An arginine on a helix near the C-terminus of the target, a DUF86 domain-containing protein from Cyanobacteriota, offers a binder both a charged tip for pairing and a long stem for packing. Nearby lies a patch of leucines bordered by acidic side chains.

Target sequence: MTEVDPNIVLRKLDFLDDYLNRLEPLCAISLTDYLADSNTQLMVERLLQLSFQVAIDVNRYLLKTVNLPQPEKNFDTFEEMSRCGILTPELAKILAPSGSLRNRLVHMYDEIDPVKIHECIQLALQEYPKYQRQILQYLDTLEDDRG

The starting design is a helical minibinder of 92 residues: HEPTAEEHLAGIQRQIAIKEAMYADGERYLSEADKREFHSVMADVKRRYDHIKNNIKDPAVKRYQAYKTLLQAKAFLGELSALLRRLKAAAQ

Predicted complex (target, then binder):
Amino acid sequence: MTEVDPNIVLRKLDFLDDYLNRLEPLCAISLTDYLADSNTQLMVERLLQLSFQVAIDVNRYLLKTVNLPQPEKNFDTFEEMSRCGILTPELAKILAPSGSLRNRLVHMYDEIDPVKIHECIQLALQEYPKYQRQILQYLDTLEDDRG
Amino acid sequence: HEPTAEEHLAGIQRQIAIKEAMYADGERYLSEADKREFHSVMADVKRRYDHIKNNIKDPAVKRYQAYKTLLQAKAFLGELSALLRRLKAAAQ
């Protein structure tokens, strides 16, 4: 088993915190105003993409450290995180679609549905702090085992 | 750029102020249990903040431990914001 370097994970979680804090004021924008404001759409799309990417990168890093297979699809990494006990099944199921959405944001930008993206702001702000807490709890279990 | 402990502390202080303002704006819609949860979690956040602030120059305080402590506080602040948004929306 490869040892976890917690600083790698902590740095990524700090980036995620920054992205979520930047998203927070955008959550109050109505769908009507959001659809009329292309600058806001770009900001939200980028912040969500970055937030999803952080979680995917943390998932893949931690799965590698426990010698579990790296699923090809980002969607599937959340289920694997649940199977190894790092994420609860409930949270993993809620977050798994963000892996697919991250791919669309990066690769299929001309097929992005802004109504769906607007809906994701509140979901991300609601669920990604729970992800941070569960990852930090996992890191605590590793430190307790070491002394 | 890697943030310093001082930068993390400043960020947490700003987020505390934001969450307290959200609480003041929405507290009339919260149950007594939700008010107790907000205060309990916020007290934990402030305890972590104060611990690092008061010991930031102590060479025995490792940068890693301070960093983890501050990130735990940040995650709790995010959960409080989500709680307040859900409860405020449900009350309207």

All structures and effects on binding described here are inferred by computation, not observed.

The arginine is the target's R133, and the binder meets it with F76 and E79 of helix 3. The same helix lays Y67 and L71 against target L10 and D14, and directs K68, K74 and R85 toward the acids. Each mutant is made from the best design so far, called the parent, and compared with it.

A82Y, late in helix 3, is predicted to be damaging. The alanine rests against target Q126, and tyrosine keeps that contact while reaching target Q122. Binder R85 also gains contact with target C27. These additions do not explain the loss, but they show that touching more of the target need not help.

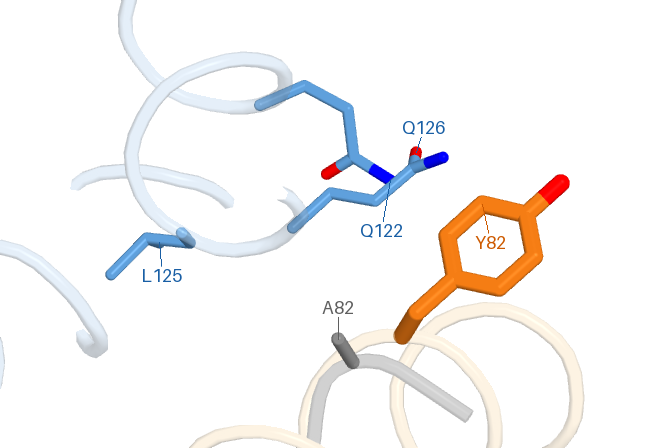
A82Y beside target Q122, L125 and Q126, with the old side chain gray, the new one orange and target residues blue. Here and below, any dashes link polar atoms that lie close in one sampled model; the text counts only contacts that most of the models share.

K74R, in the middle of helix 3, is also predicted to be damaging. Lysine forms a salt bridge with target D14 and leans on D17, whereas arginine pairs with both aspartates. The chemistry looks suitable, and the contacts give no clear reason for the result.

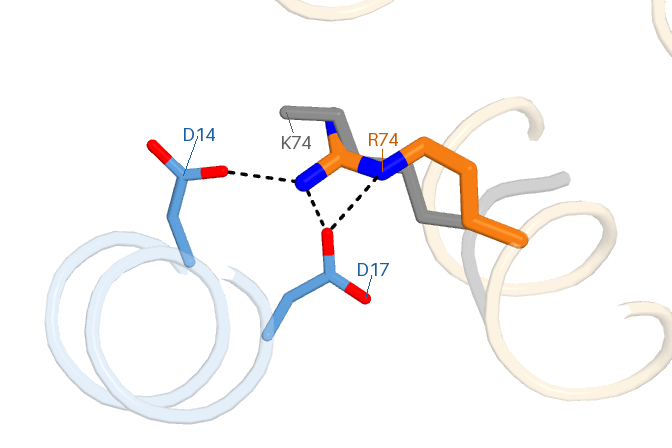
K74R with target D14 and D17.

Together, K19L and E27R in helix 1 are predicted to be damaging. Leucine gives up the salt bridge between binder K19 and target E24, while position 27 has no lasting contact with either side chain. The lost bridge may matter, but so may the charge reversal at 27.

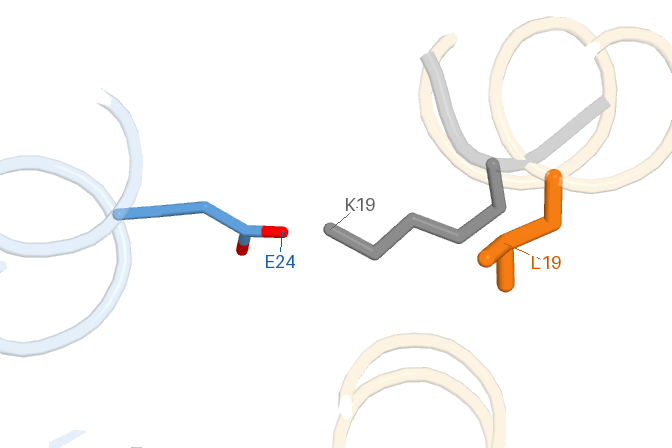
K19L near target E24.

The combination of E2R in the N-terminal loop, V41F in helix 2 and Y64W in helix 3 is predicted to be advantageous. Tryptophan covers target P6, L10 and E143 as tyrosine did, perhaps more fully, and F41 has no stable target contact. Other changes look unfavorable: R2 brings a positive charge close to target R11, and binder K19 and K74 lose their salt bridges, although A75 gains contact with target R133. No single mutation can be credited, and all three pass into the new parent.

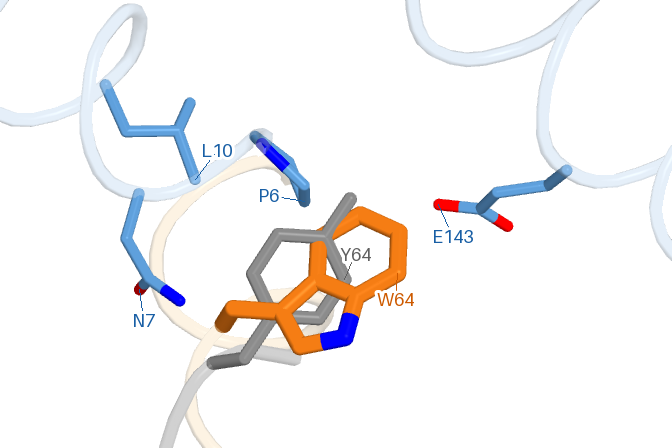
Y64W among target P6, N7, L10 and E143.

A75G with A82V, both in helix 3, is predicted to be severely damaging. The methyl group of A75 fits against target Q132 and R133, whereas glycine only grazes target P129. Valine preserves the contact with target Q126. Lost packing and a less stable helix are plausible causes, since both glycine and valine suit helices less well than alanine.

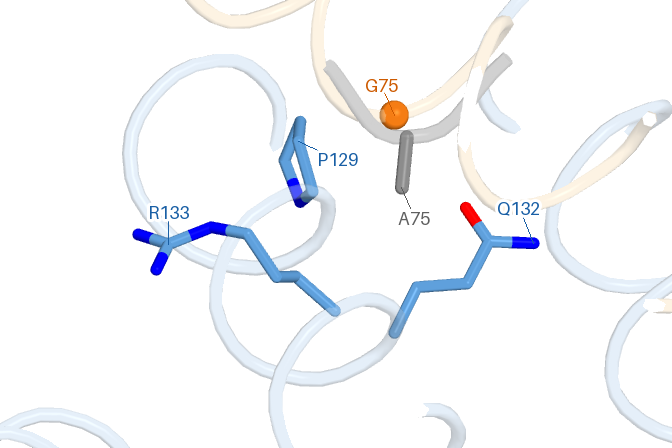
A75G with target P129, Q132 and R133.

A mutant carrying F76H, G78V and E79K in helix 3 is predicted to suffer severe damage. In the parent, F76 lies against target R133, E79 pairs with that arginine while touching target P129 and K130, and G78 brushes target L125 and P129. The mutant cannot be placed reliably, so its contacts are unknown. Lysine would be expected to repel R133, though the other mutations may contribute.

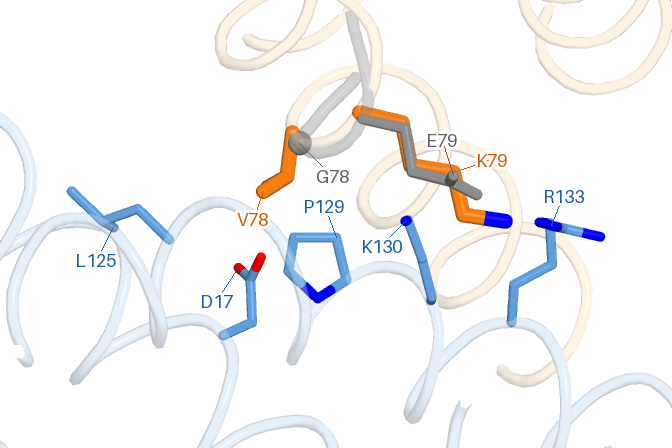
G78V and E79K, with the mutant overlaid on the parent's pose, near target D17, L125, P129, K130 and R133.

On its own, G78Y is predicted to be damaging. Where glycine hardly meets the target, tyrosine hydrogen-bonds to target D17 and the backbone of N21, and presses against L20, N21, E24 and P129. Contacts shift elsewhere: binder L71 gains partners, but Y67 loses target L10 and R85 loses target L125. Making room for the ring may disturb the seating of the whole helix.

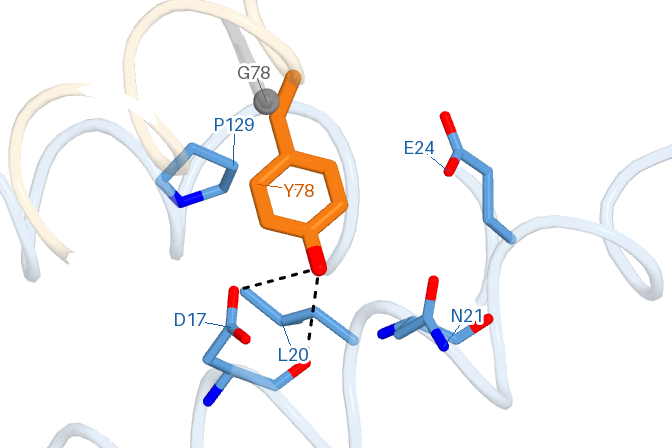
G78Y among target D17, L20, N21, E24 and P129.

A75G, E79S and A82G, all on helix 3, are jointly predicted to be highly damaging. They remove the methyl groups that meet target Q132, R133 and Q126, along with the carboxylate that pairs with R133. No dependable model of the complex emerges. The loss of these groups, the flexibility of the added glycines, or both could be responsible.

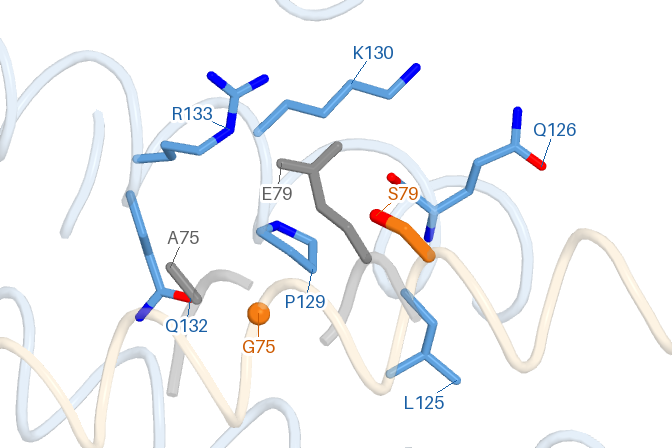
E79S and A75G, superimposed on the parent's pose, with target L125, Q126, P129, K130, Q132 and R133.

For R2Y in the loop with Y67F and E79R in helix 3, the predicted effect is again severely damaging. The binder's position is uncertain, leaving only the parent's contacts as a guide. R2Y removes a like charge beside target R11, but Y67F deletes the hydroxyl that bonds to target D14, and E79R would set a positive charge against target R133. Every replacement of E79 accompanies a large loss, although none isolates it.

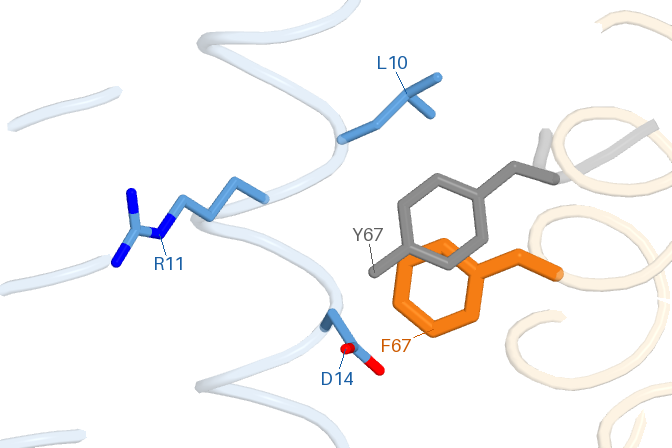
Y67F, laid onto the parent's pose, beside target L10, R11 and D14.

R2E with W64R is predicted to be advantageous. The restored glutamate in the loop forms a salt bridge with target R11, replacing a likely repulsion. Early in helix 3, R64 gives up the tryptophan's contact with target L10, but keeps P6, adds N7 and pairs with E143. Helix 2 also engages, with binder E37 bridging to target R133 and binder R48 to target D140. Better charge matching is a reasonable explanation for the pair, and this mutant becomes the parent.

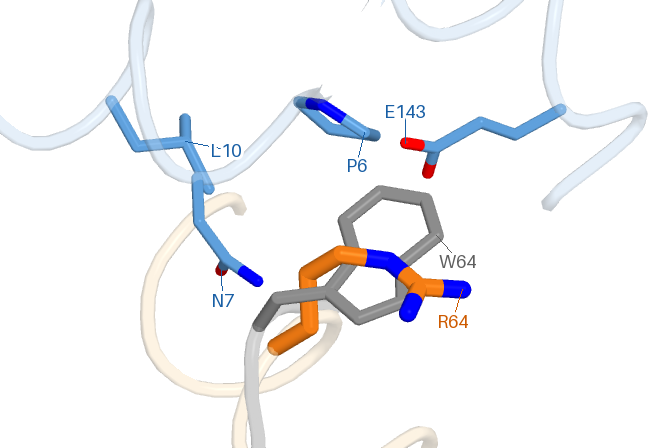
W64R among target P6, N7, L10 and E143.

The single mutation K53Y, in helix 2, is predicted to be strongly damaging. Neither side chain holds a contact with the target, yet the salt bridges of binder E37 and R48 disappear, as does a hydrogen bond from binder Q65 to target E143. The effect seems indirect, perhaps through a change in how helix 2 sits.

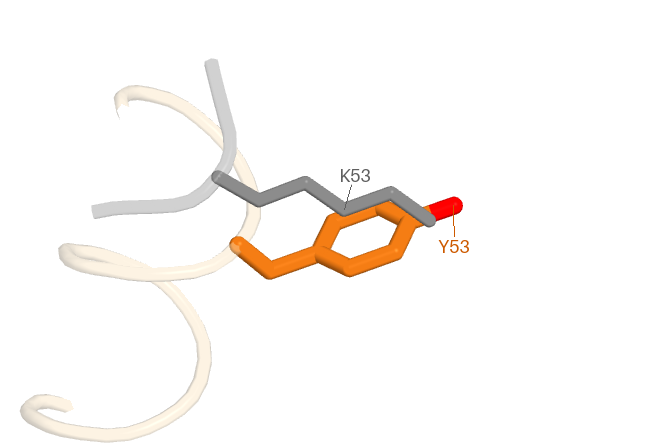
K53Y, with the parent binder overlaid on the mutant's pose and no target residue close enough to draw.

Q65R and R86H, toward opposite ends of helix 3, are predicted to be tolerated, with essentially no net change. Q65 hydrogen-bonds to target E143 and D145, while arginine forms a salt bridge with E143 and reaches the backbone of target G147. Binder R64 loses its own bridge to E143, so one arginine may simply displace the other. Histidine gives up only a glancing contact with target Q126. The parent is retained.

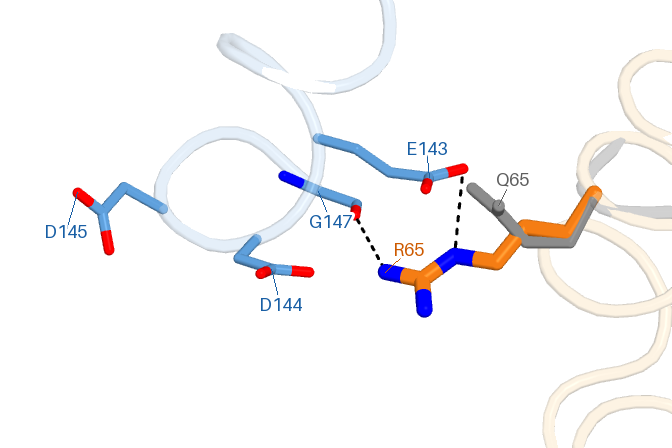
Q65R with target E143, D144, D145 and G147.

Combining E2D in the loop with K74E and R85Q in helix 3 is predicted to be severely damaging. The shorter aspartate no longer pairs with target R11, E74 puts a negative charge beside target D14 and D17, and glutamine trades the salt bridge to target E24 for a faint touch. All three erode charge complementarity, and their shares cannot be separated.

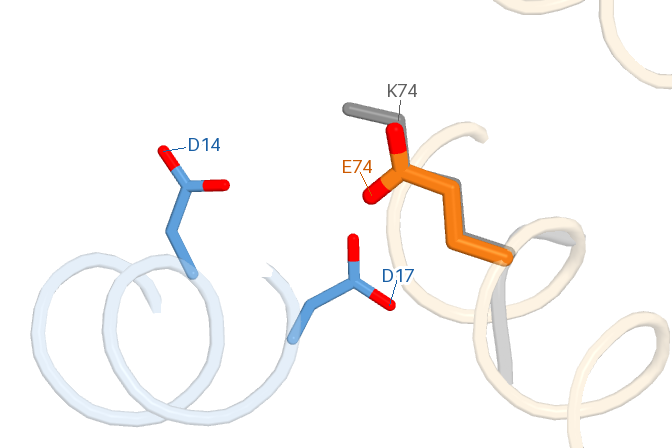
K74E beside target D14 and D17.

K19L, this time alone, is predicted to be advantageous and is carried forward. In this parent K19 has no lasting target contact, and neither does leucine, so the contacts leave the gain unexplained. Leucine may stabilize helix 1. The earlier mutant containing K19L had a salt bridge to lose and also carried E27R, either of which could account for the difference.

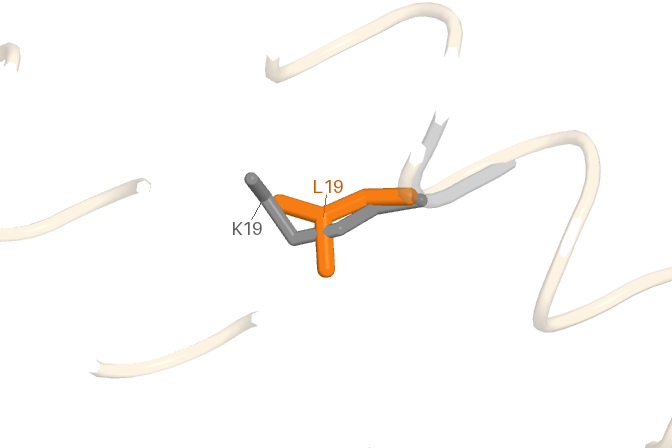
K19L, with no target residue near enough to be drawn.

The helix 3 mutations K68V, A75K and F76I are together predicted to be highly damaging. In the parent, K68 lies along target L10 and pairs with D140 and E143, while A75 and F76 both meet target R133. The mutant has no trustworthy docked arrangement. Valine cannot form those salt bridges, lysine probably brings bulk and like charge against R133, and isoleucine lacks the ring's flat face.

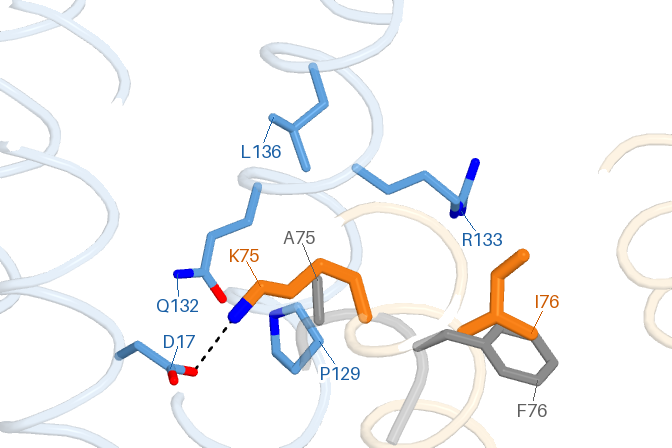
A75K and F76I with target D17, P129, Q132, R133 and L136.

When F41W in helix 2 accompanies Y67I in helix 3, the result is predicted to be severely damaging. Isoleucine still touches target L10 but loses the tyrosine's packing and hydrogen bond with target D14. Tryptophan loses the light contact of F41 with target R133, and binder E37 no longer pairs with that arginine. Either site could be responsible, and the parent stands.

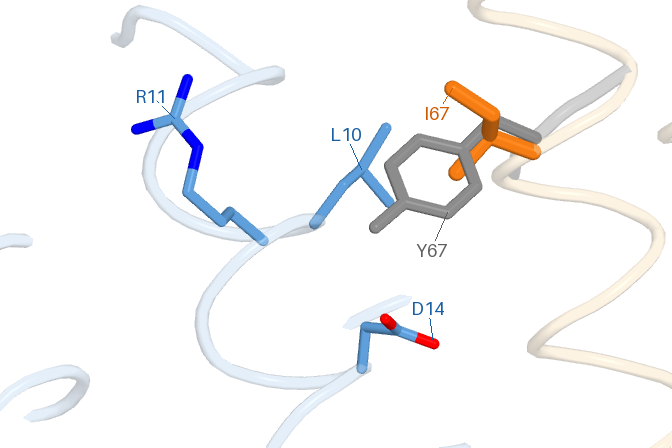
Y67I beside target L10, R11 and D14.

The best design differs from the start by K19L, V41F and Y64R. It is predicted to be a large improvement, and its interface is modelled with confidence.

Final sequence: HEPTAEEHLAGIQRQIAILEAMYADGERYLSEADKREFHSFMADVKRRYDHIKNNIKDPAVKRRQAYKTLLQAKAFLGELSALLRRLKAAAQ

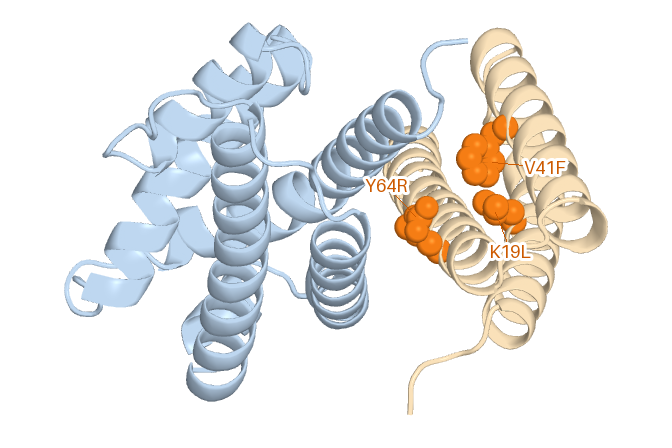
The final complex, with the target pale blue, the binder pale orange and side chains that differ from the start as orange spheres.

The predictions favor a binder whose helix 3 covers the target's leucines and answers the charges around them. Binder Y67 and L71 supply nonpolar surface for the patch formed by target L10 and L136, with the tyrosine hydroxyl bonding to target D14. Positive side chains belong opposite the acids: binder R48, R64 and K68 at target D140 and E143, K74 near target D17, and R85 at target E24. Target R133 is best served by acids at binder positions 37 and 79, an alanine at 75 and an aromatic ring at 76.

The predictions disfavor tyrosine in place of the small residues at binder positions 78 and 82, and arginine in place of lysine at 74, even though each adds contacts. On the evidence of combined mutations, they also argue against new glycines in helix 3, an acid at 74, and the loss of E79 or Y67. Away from the interface, they prefer leucine at 19 once its lysine has no partner, and lysine over tyrosine at 53.